# Nanobody variants against a cyanobacterial BTB domain protein

The target is a potassium channel tetramerisation-type BTB domain-containing protein from Cyanobacteriota, or possibly one domain of it: MSKKKPLSKIVPSQPKPPESLGFSFKYLQTQNEKFSIRDRDPNYFTAFLERLRDLSTLTAQEIKMNRSQSLRCHPIKWRETTEPNGFGIPNEKELVTIPYQFSLSTNEHGRVHGFFIEDLFYIVWLDPNHNLYQ

The starting binder is a 118-residue nanobody: EVQLVESGGGLVQPGGSLTLSCAASGFTISDYWMAWYRQAPGKKRELVAGVSDDGDAFYMDSVKGRFTISRDNAKNSVYLQMNSLRAEDTAVYYCAALLFANGVKQYWGQGTLVTVSS

Computed backbone of the complex, before any changes:
């Protein structure tokens, strides 16, 4: 006899909005030919901005844990990359606990490389051709 | 109509176990990252565990070894096995689905209350 309605009358606390991810370009490197975007067309930049817009609706933790094909967010293991010495930014050992990457789309436009400090993702490299890996 | 419906919450003693279930309707979970969140009174909602579309699972540190997330795409359902429950696990638990495609698709359940008390 018990219907679901009695349980549905117990309204749990509405979830508070999570702290959403922000982005910083403070350490963006645009002069590295390996990670060049100079010749990319407008579709690349649209995809980049739309991915940032979408990620800004989520928390850093939600993004760090999402290994799905559509995002592919995971830590960078420097020794397995074409840049074994890291980003090369000032104070890197103090700033970067774990470097991360994520894709701009499922099948194209490559990856973005950077690091989190709390709810801020610092973009360091834009890697349209996936040149961090062979 | 898209829905995620949680069940399995209740009152349990410390050290006890519960299994939470989340049944999806109106969409197929196969391509979605599925997750459990919880919100204790007066606290921010926090991610507890997630499982990607290929089955890789991730856990917050405080639940590793005690909680197990699983998905059953054939039943369009996600589960959270909670063992060795502590008072700190008391919260409303929410099921969520997330997909990055051409934009973000995100769905939430209504929540199910878990109370861990003597």
């Amino acid at each position: 006899m018990s219907k679901k309605k009695p349980l549905s009358k117990i309204v749990p606390s509405q979830p508070k909005p999570p702290e959403s991810l922000g982005f910083s370009f403070k350490y963006l490197q645009t002069q590295n030919e390996k990670f060049s975007i100079r010749d990319r067309d407008p579709n690349y930049f649209t995809a980049f901005l739309e991915r940032l817009r979408d990620l800004s609706t989520l928390t850093a933790q939600e993004i760090k844990m999402n290994r799905s094909q559509s995002l592919r967010c995971h830590p960078i293991k420097w020794r397995e990359t074409t840049e074994p010495n890291g980003f090369g930014i000032p104070n890197e050992k103090e700033l970067v606990t774990i470097p991360y990457q994520f894709s701009l789309s499922t099948n194209e436009h490559g990856r973005v490389h950077g690091f989190f400090i709390e709810d801020l993702f610092y973009i360091v490299w834009l890697d349209p051709n996936h040149n961090l890996y062979q | 109509e898209v829905q995620l419906v949680e069940s399995g919450g209740g009152l349990v003693q410390p050290g006890g176990s519960l299994t939470l279930s989340c049944a999806a309707s109106g969409f197929t979970i196969s391509d979605y990252w599925m997750a459990w969140y919880r919100q204790a009174p007066g606290k921010k909602r926090e991610l507890v565990a997630g499982v990607s579309d290929d089955g890789d699972a991730f856990y917050m540190d405080s639940v590793k070894g005690r909680f197990t997330i699983s998905r059953d795409n054939a039943k369009n359902s996600v589960y959270l096995q909670m063992n060795s429950l502590r008072a700190e696990d008391t919260a409303v638990y929410y099921c969520a689905a997330l997909l990055f495609a051409n934009g973000v698709k995100q769905y939430w359940g209504q929540g199910t209350l878990v109370t861990v008390s003597s």

The site combines helical target residues, among them Asp54, Leu58, Glu62 and Met65, with a loop that includes Asn66 to Leu71. The nanobody meets it with all three binding loops (CDRs) and part of its framework. Numbering is sequential along each chain and follows no antibody scheme. Every structure and effect on binding here is computed rather than measured. Each mutant is made from, and compared with, the best design so far, called the working design.

1. What does L98R do in CDR3? It is predicted to be harmful. The binder's Leu98 rests against target Leu58, and trading that hydrophobic partner for a charged one may be costly in this setting. The mutant cannot be placed reliably on the target, so its contacts are unknown.

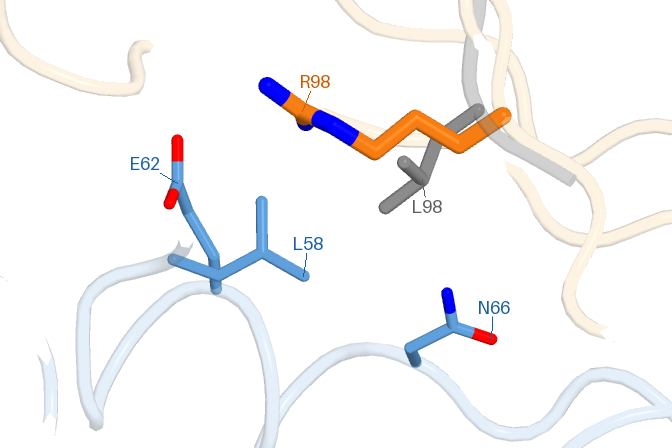
L98R beside target Leu58, Glu62 and Asn66, with the old side chain gray, the new one orange and target residues blue. Here and below, any dashes link polar atoms that lie close in one sampled model; the discussion ignores those that don't recur across predictions.

2. How does Y59A+L98I+G103N fare? It underperforms in silico. In the working design, CDR2's Tyr59 has no lasting target contact, while in CDR3 Leu98 meets target Leu58 and Gly103 grazes target Asp54. A reshaped side chain at 98 or added bulk at 103 could disturb the fit, but no dependable structure emerges and no single substitution can be blamed.

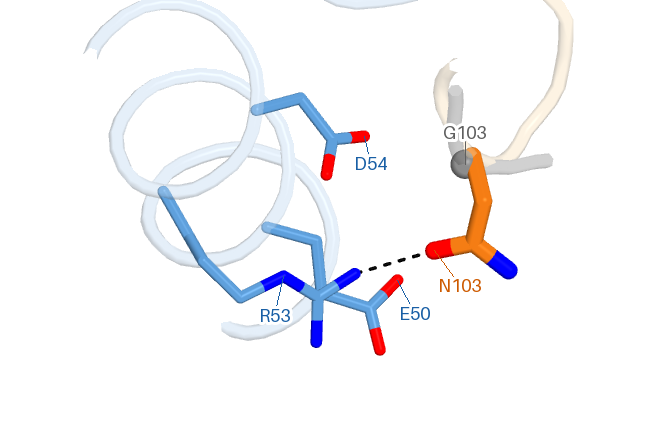
G103N with target Glu50, Arg53 and Asp54.

3. What follows from F100N in CDR3? Predicted binding is reduced. The binder's Phe100 lies against target Asp54, Leu55, Leu58 and Leu71, a largely hydrophobic patch. A small polar amide probably covers those leucines poorly, although the mutant's placement is uncertain.

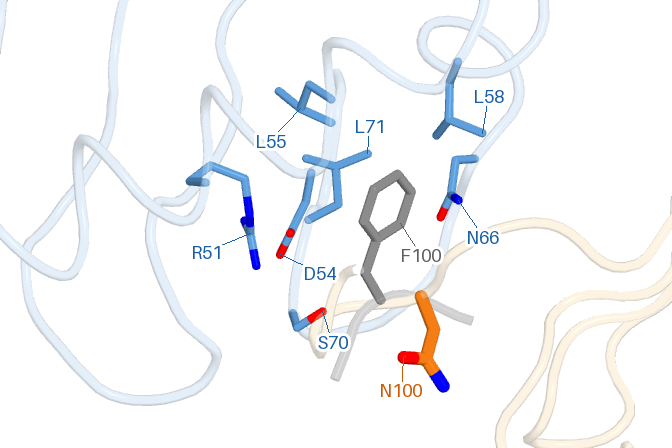
F100N among target Asp54, Leu55, Leu58 and Leu71.

4. Does G103S make a difference? It is predicted to destabilize the complex. The binder's Gly103 only brushes target Asp54, which explains little, and the serine cannot be positioned with confidence. CDR3 may need glycine's small size or backbone freedom here.

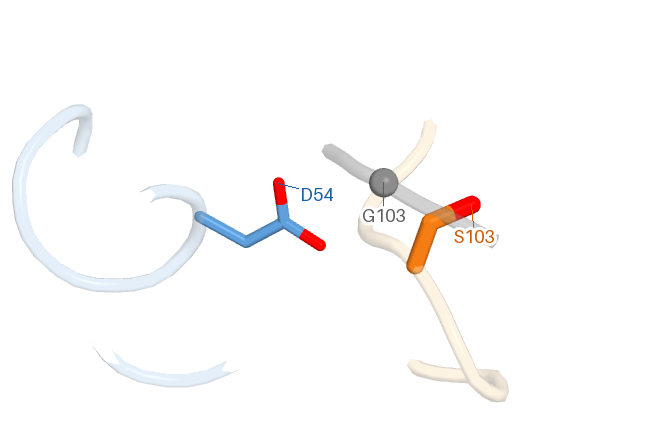
G103S near target Asp54.

5. What about V104Y, one step along CDR3? Predicted binding is essentially unchanged. Tyrosine keeps valine's contact with target Asp54 and adds a hydrogen bond to target Thr57. The binder shifts, bringing its Met60 against target Met65 and its Phe100 to target Arg51. These extra contacts bring no clear benefit, so the starting sequence remains the working design.

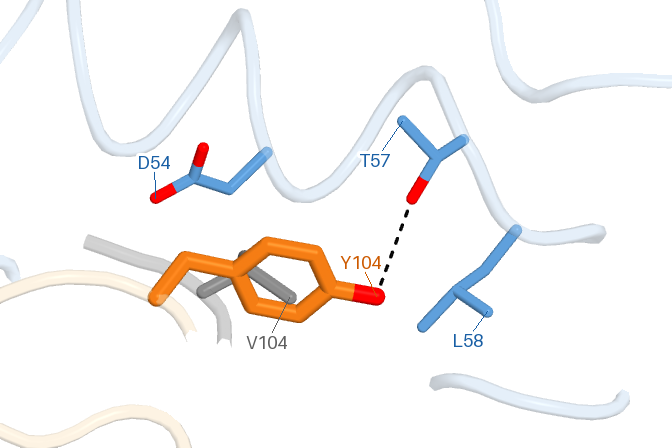
V104Y with target Asp54, Thr57 and Leu58, the old binder overlaid on the new pose.

6. How is L98S tolerated? It is predicted to be harmful. Serine is short and polar, so it probably cannot replace leucine's packing against target Leu58. No trustworthy model of the mutant complex is available to confirm this.

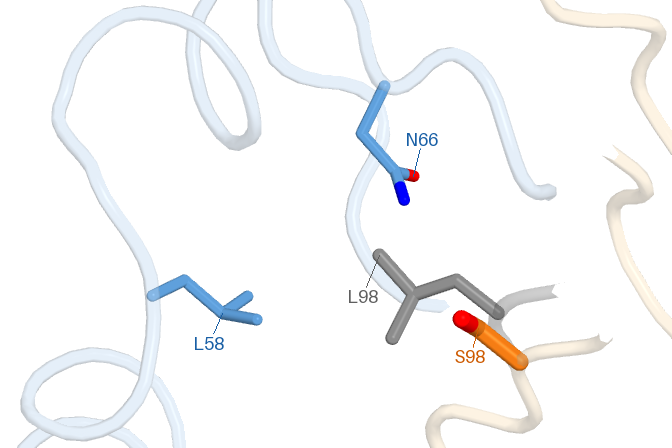
L98S beside target Leu58 and Asn66.

7. What happens when CDR3 takes F100L+K105T+Q106L? The set is predicted to be harmless but offers no gain, and it is not kept. Leu100 retains target Leu71, gives up Asp54, Leu55 and Leu58, and picks up Arg51 and a backbone hydrogen bond to Ser70. Position 105 has no stable contact either way, and 106 loses its faint ones. As the binder shifts, its Trp33 leaves target Asn66 and its Gly103 backbone bonds to target Asp54. Gains and losses may roughly cancel.

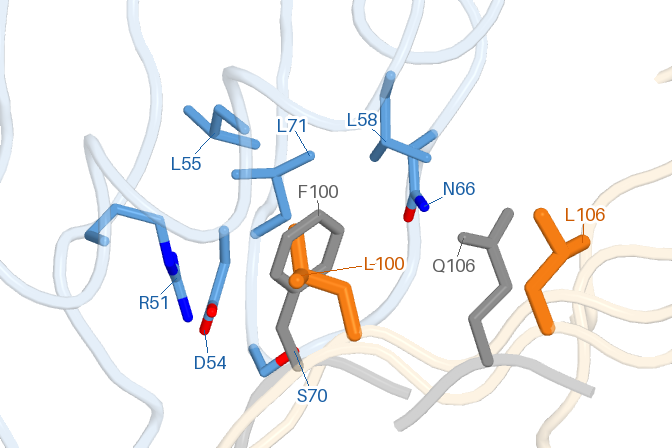
F100L+Q106L with target Arg51, Leu58, Ser70 and Leu71.

8. What comes of W33Q+D53S+Q106E, one substitution in each CDR? Predicted binding is improved, and this mutant becomes the working design. Where Trp33 simply leans on target Asn66, Gln33 also hydrogen-bonds to the target backbone at Glu62 and Asn66, a role that suits a flexible amide. Position 53 trades packing against target Ser68 for a glancing contact with Arg67, and 106 loses its light touch on target Leu58 and Glu62. The binder resettles: its Phe100 exchanges target Asp54 for Asn66, and the backbones of Phe100 and Ala101 bond to target Ser68 and Ser70, respectively. The new hydrogen bonds plausibly help, but the credit belongs to the whole set.

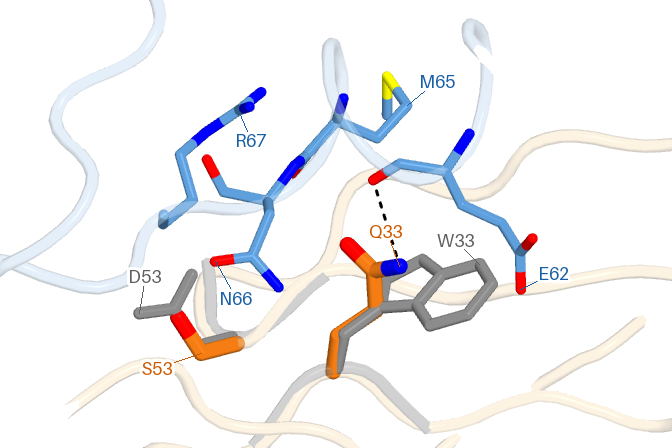
W33Q+D53S with target Glu62, Met65, Asn66 and Arg67, the old binder overlaid on the new pose.

9. Where does L99T leave CDR3? The mutant underperforms in silico and yields no reliable arrangement. The binder's Leu99 hardly reaches target Ser68, so the contacts do not explain the loss. A β-branched threonine might alter the shape of the loop beside Phe100.

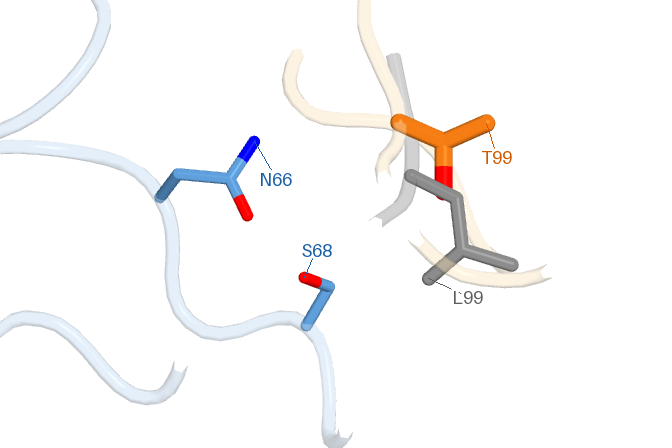
L99T near target Asn66 and Ser68.

10. What is the effect of S52M+D56Y+L98M? It is predicted to destabilize the complex severely. In CDR2, Ser52 skims target Met65 and Arg67, and Asp56 forms a salt bridge with that arginine. The mutant removes this negative charge, adds bulk at 52 and changes the side chain facing target Leu58. Any of these could contribute, and the new contacts cannot be established.

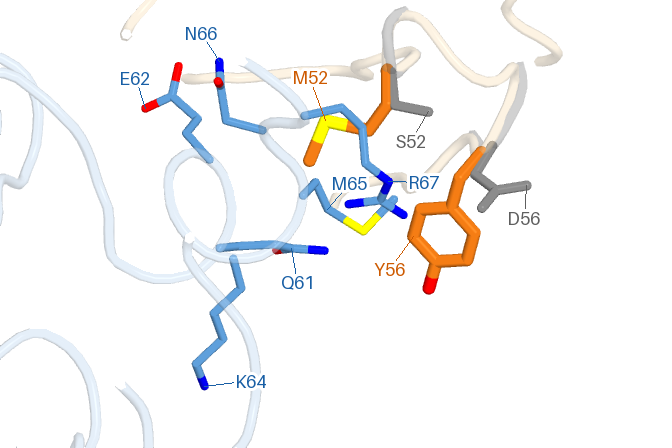
S52M+D56Y near target Met65 and Arg67, the mutant overlaid on the working design's pose.

11. And S52W+F58N+A101S? Predicted binding is sharply reduced, with no credible placement on the target. The binder's Phe58 covers target Gln61, Glu62 and Met65, which asparagine is unlikely to match, and tryptophan at 52 may crowd target Met65 and Arg67. Ala101 bonds to target Ser70 through its backbone, as serine could in principle, but the three effects cannot be separated.

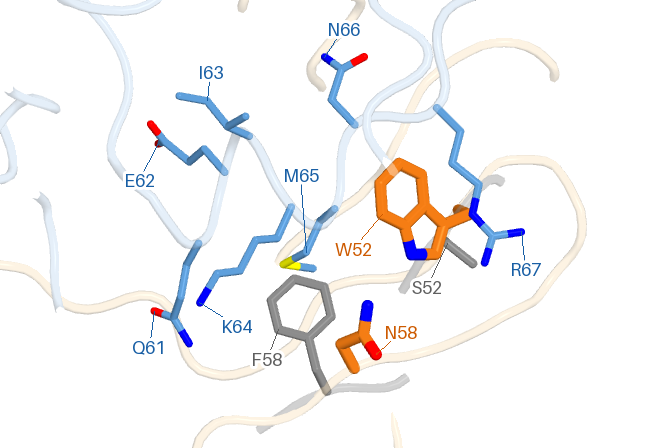
S52W+F58N with target Gln61, Glu62, Met65 and Arg67.

12. What does D56A do in CDR2? It is predicted to be harmful. The salt bridge from the binder's Asp56 to target Arg67 disappears, alanine finds no lasting contact, and the binder shifts. Since nothing else is substituted, this suggests that the charge pair is worth keeping.

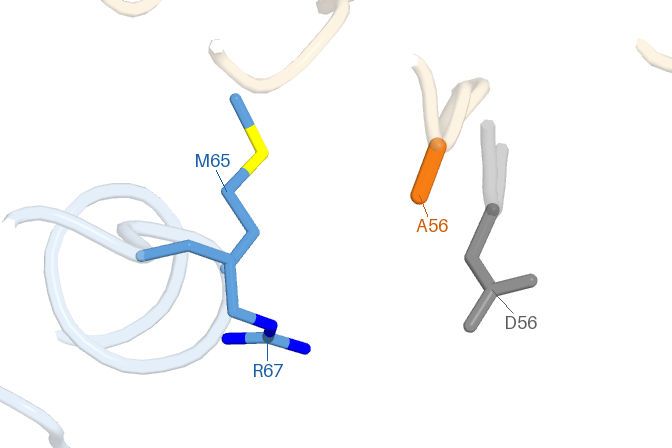
D56A beside target Met65 and Arg67.

13. How does Q33W+D54V+F100L compare? It underperforms by a wide margin in silico, and its geometry is uncertain. The binder loses the Gln33 amide that bonds to the target backbone, the salt bridge from its own Asp54 to target Arg67, and the Phe100 ring lying against target Arg51, Leu55, Leu58, Asn66 and Leu71. Leu100 is tolerated in mutant 7, a further reason not to blame it alone.

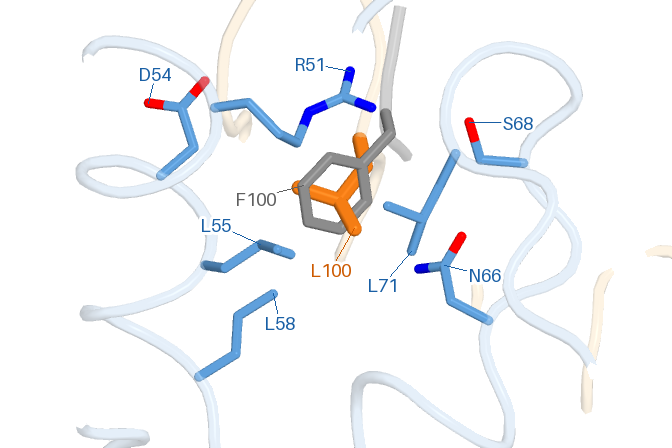
F100L among target Arg51, Leu55, Leu58, Asn66 and Leu71.

14. What does A101T change in CDR3? It is predicted to stabilize the complex greatly, and it joins the working design. Thr101 keeps alanine's backbone hydrogen bond to target Ser70 and adds one to Arg51. Its neighbors gain too: Phe100 regains target Asp54, and Asn102 bonds to both the backbone and side chain of target Thr106. As these gains involve the backbone and adjacent residues, threonine may act by settling the loop's shape.

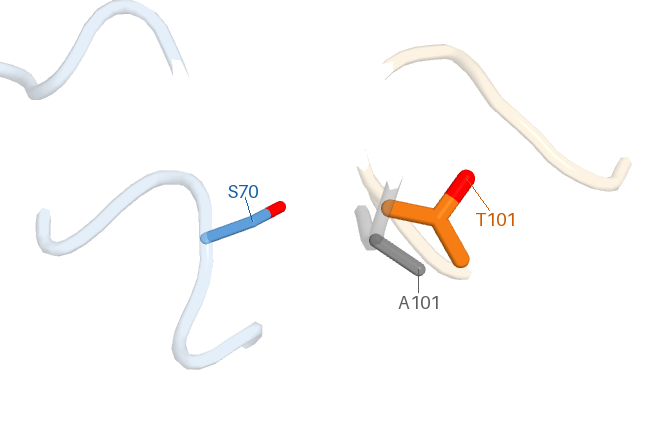
A101T next to target Ser70.

15. What does L98R do in this background? Predicted binding is greatly improved, and the substitution is kept. Arg98 preserves leucine's packing against target Leu58 and adds a salt bridge to Glu62, as a long aliphatic stem with a charged tip can. The binder's Gln33 moves one hydrogen bond from the backbone of target Asn66 to that of Met65. The same substitution underperforms in mutant 1, so the intervening changes probably position arginine to use its charge.

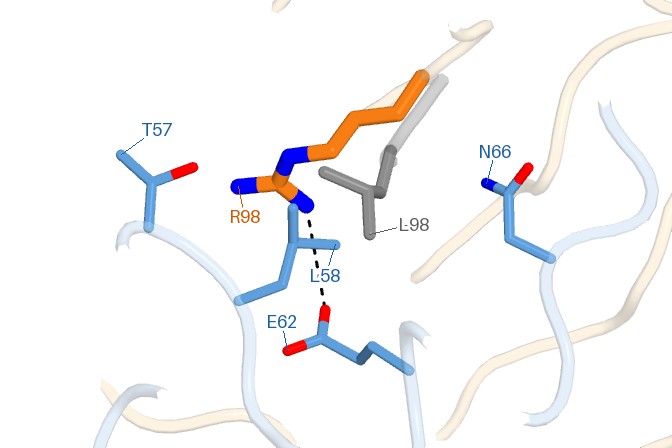
L98R with target Thr57, Leu58, Glu62 and Asn66.

The best design overall carries W33Q+D53S+L98R+A101T+Q106E and far outperforms the start in silico: EVQLVESGGGLVQPGGSLTLSCAASGFTISDYQMAWYRQAPGKKRELVAGVSSDGDAFYMDSVKGRFTISRDNAKNSVYLQMNSLRAEDTAVYYCAARLFTNGVKEYWGQGTLVTVSS

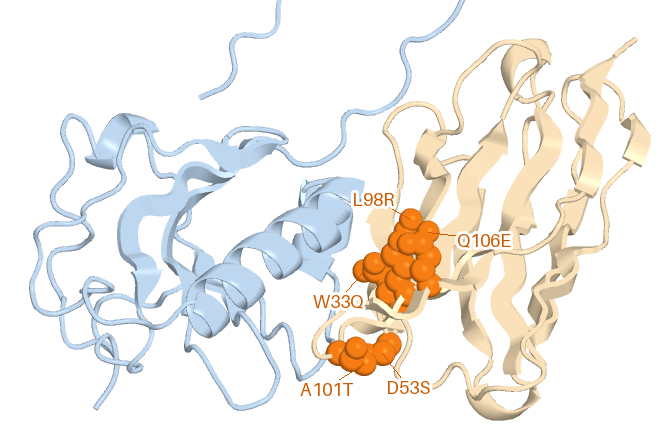
The whole final complex, with the target pale blue, the binder pale orange and side chains that differ from the start as orange spheres.

What, then, does this target want from a binder? The predictions favor a large hydrophobic side chain at binder position 100, where phenylalanine covers target Leu55, Leu58 and Leu71. Beside it they favor Thr101, in a loop that hydrogen-bonds to target Arg51, Ser68, Ser70 and Thr106. At 98 they favor packing against target Leu58, with arginine preferred to leucine only in the later background, where it also pairs with target Glu62.

Outside CDR3, the favored design sets its Asp54 and Asp56 against target Arg67, its Phe58 over target Gln61, Glu62 and Met65, and its Gln33 against the target backbone. Of these four, only Asp56 is tested alone. The predictions disfavor small polar residues at binder positions 98 and 100, threonine at 99, replacing Gly103 and removing the charge at 56. Bulky residues at 52 are also suspect, though they appear only alongside other substitutions.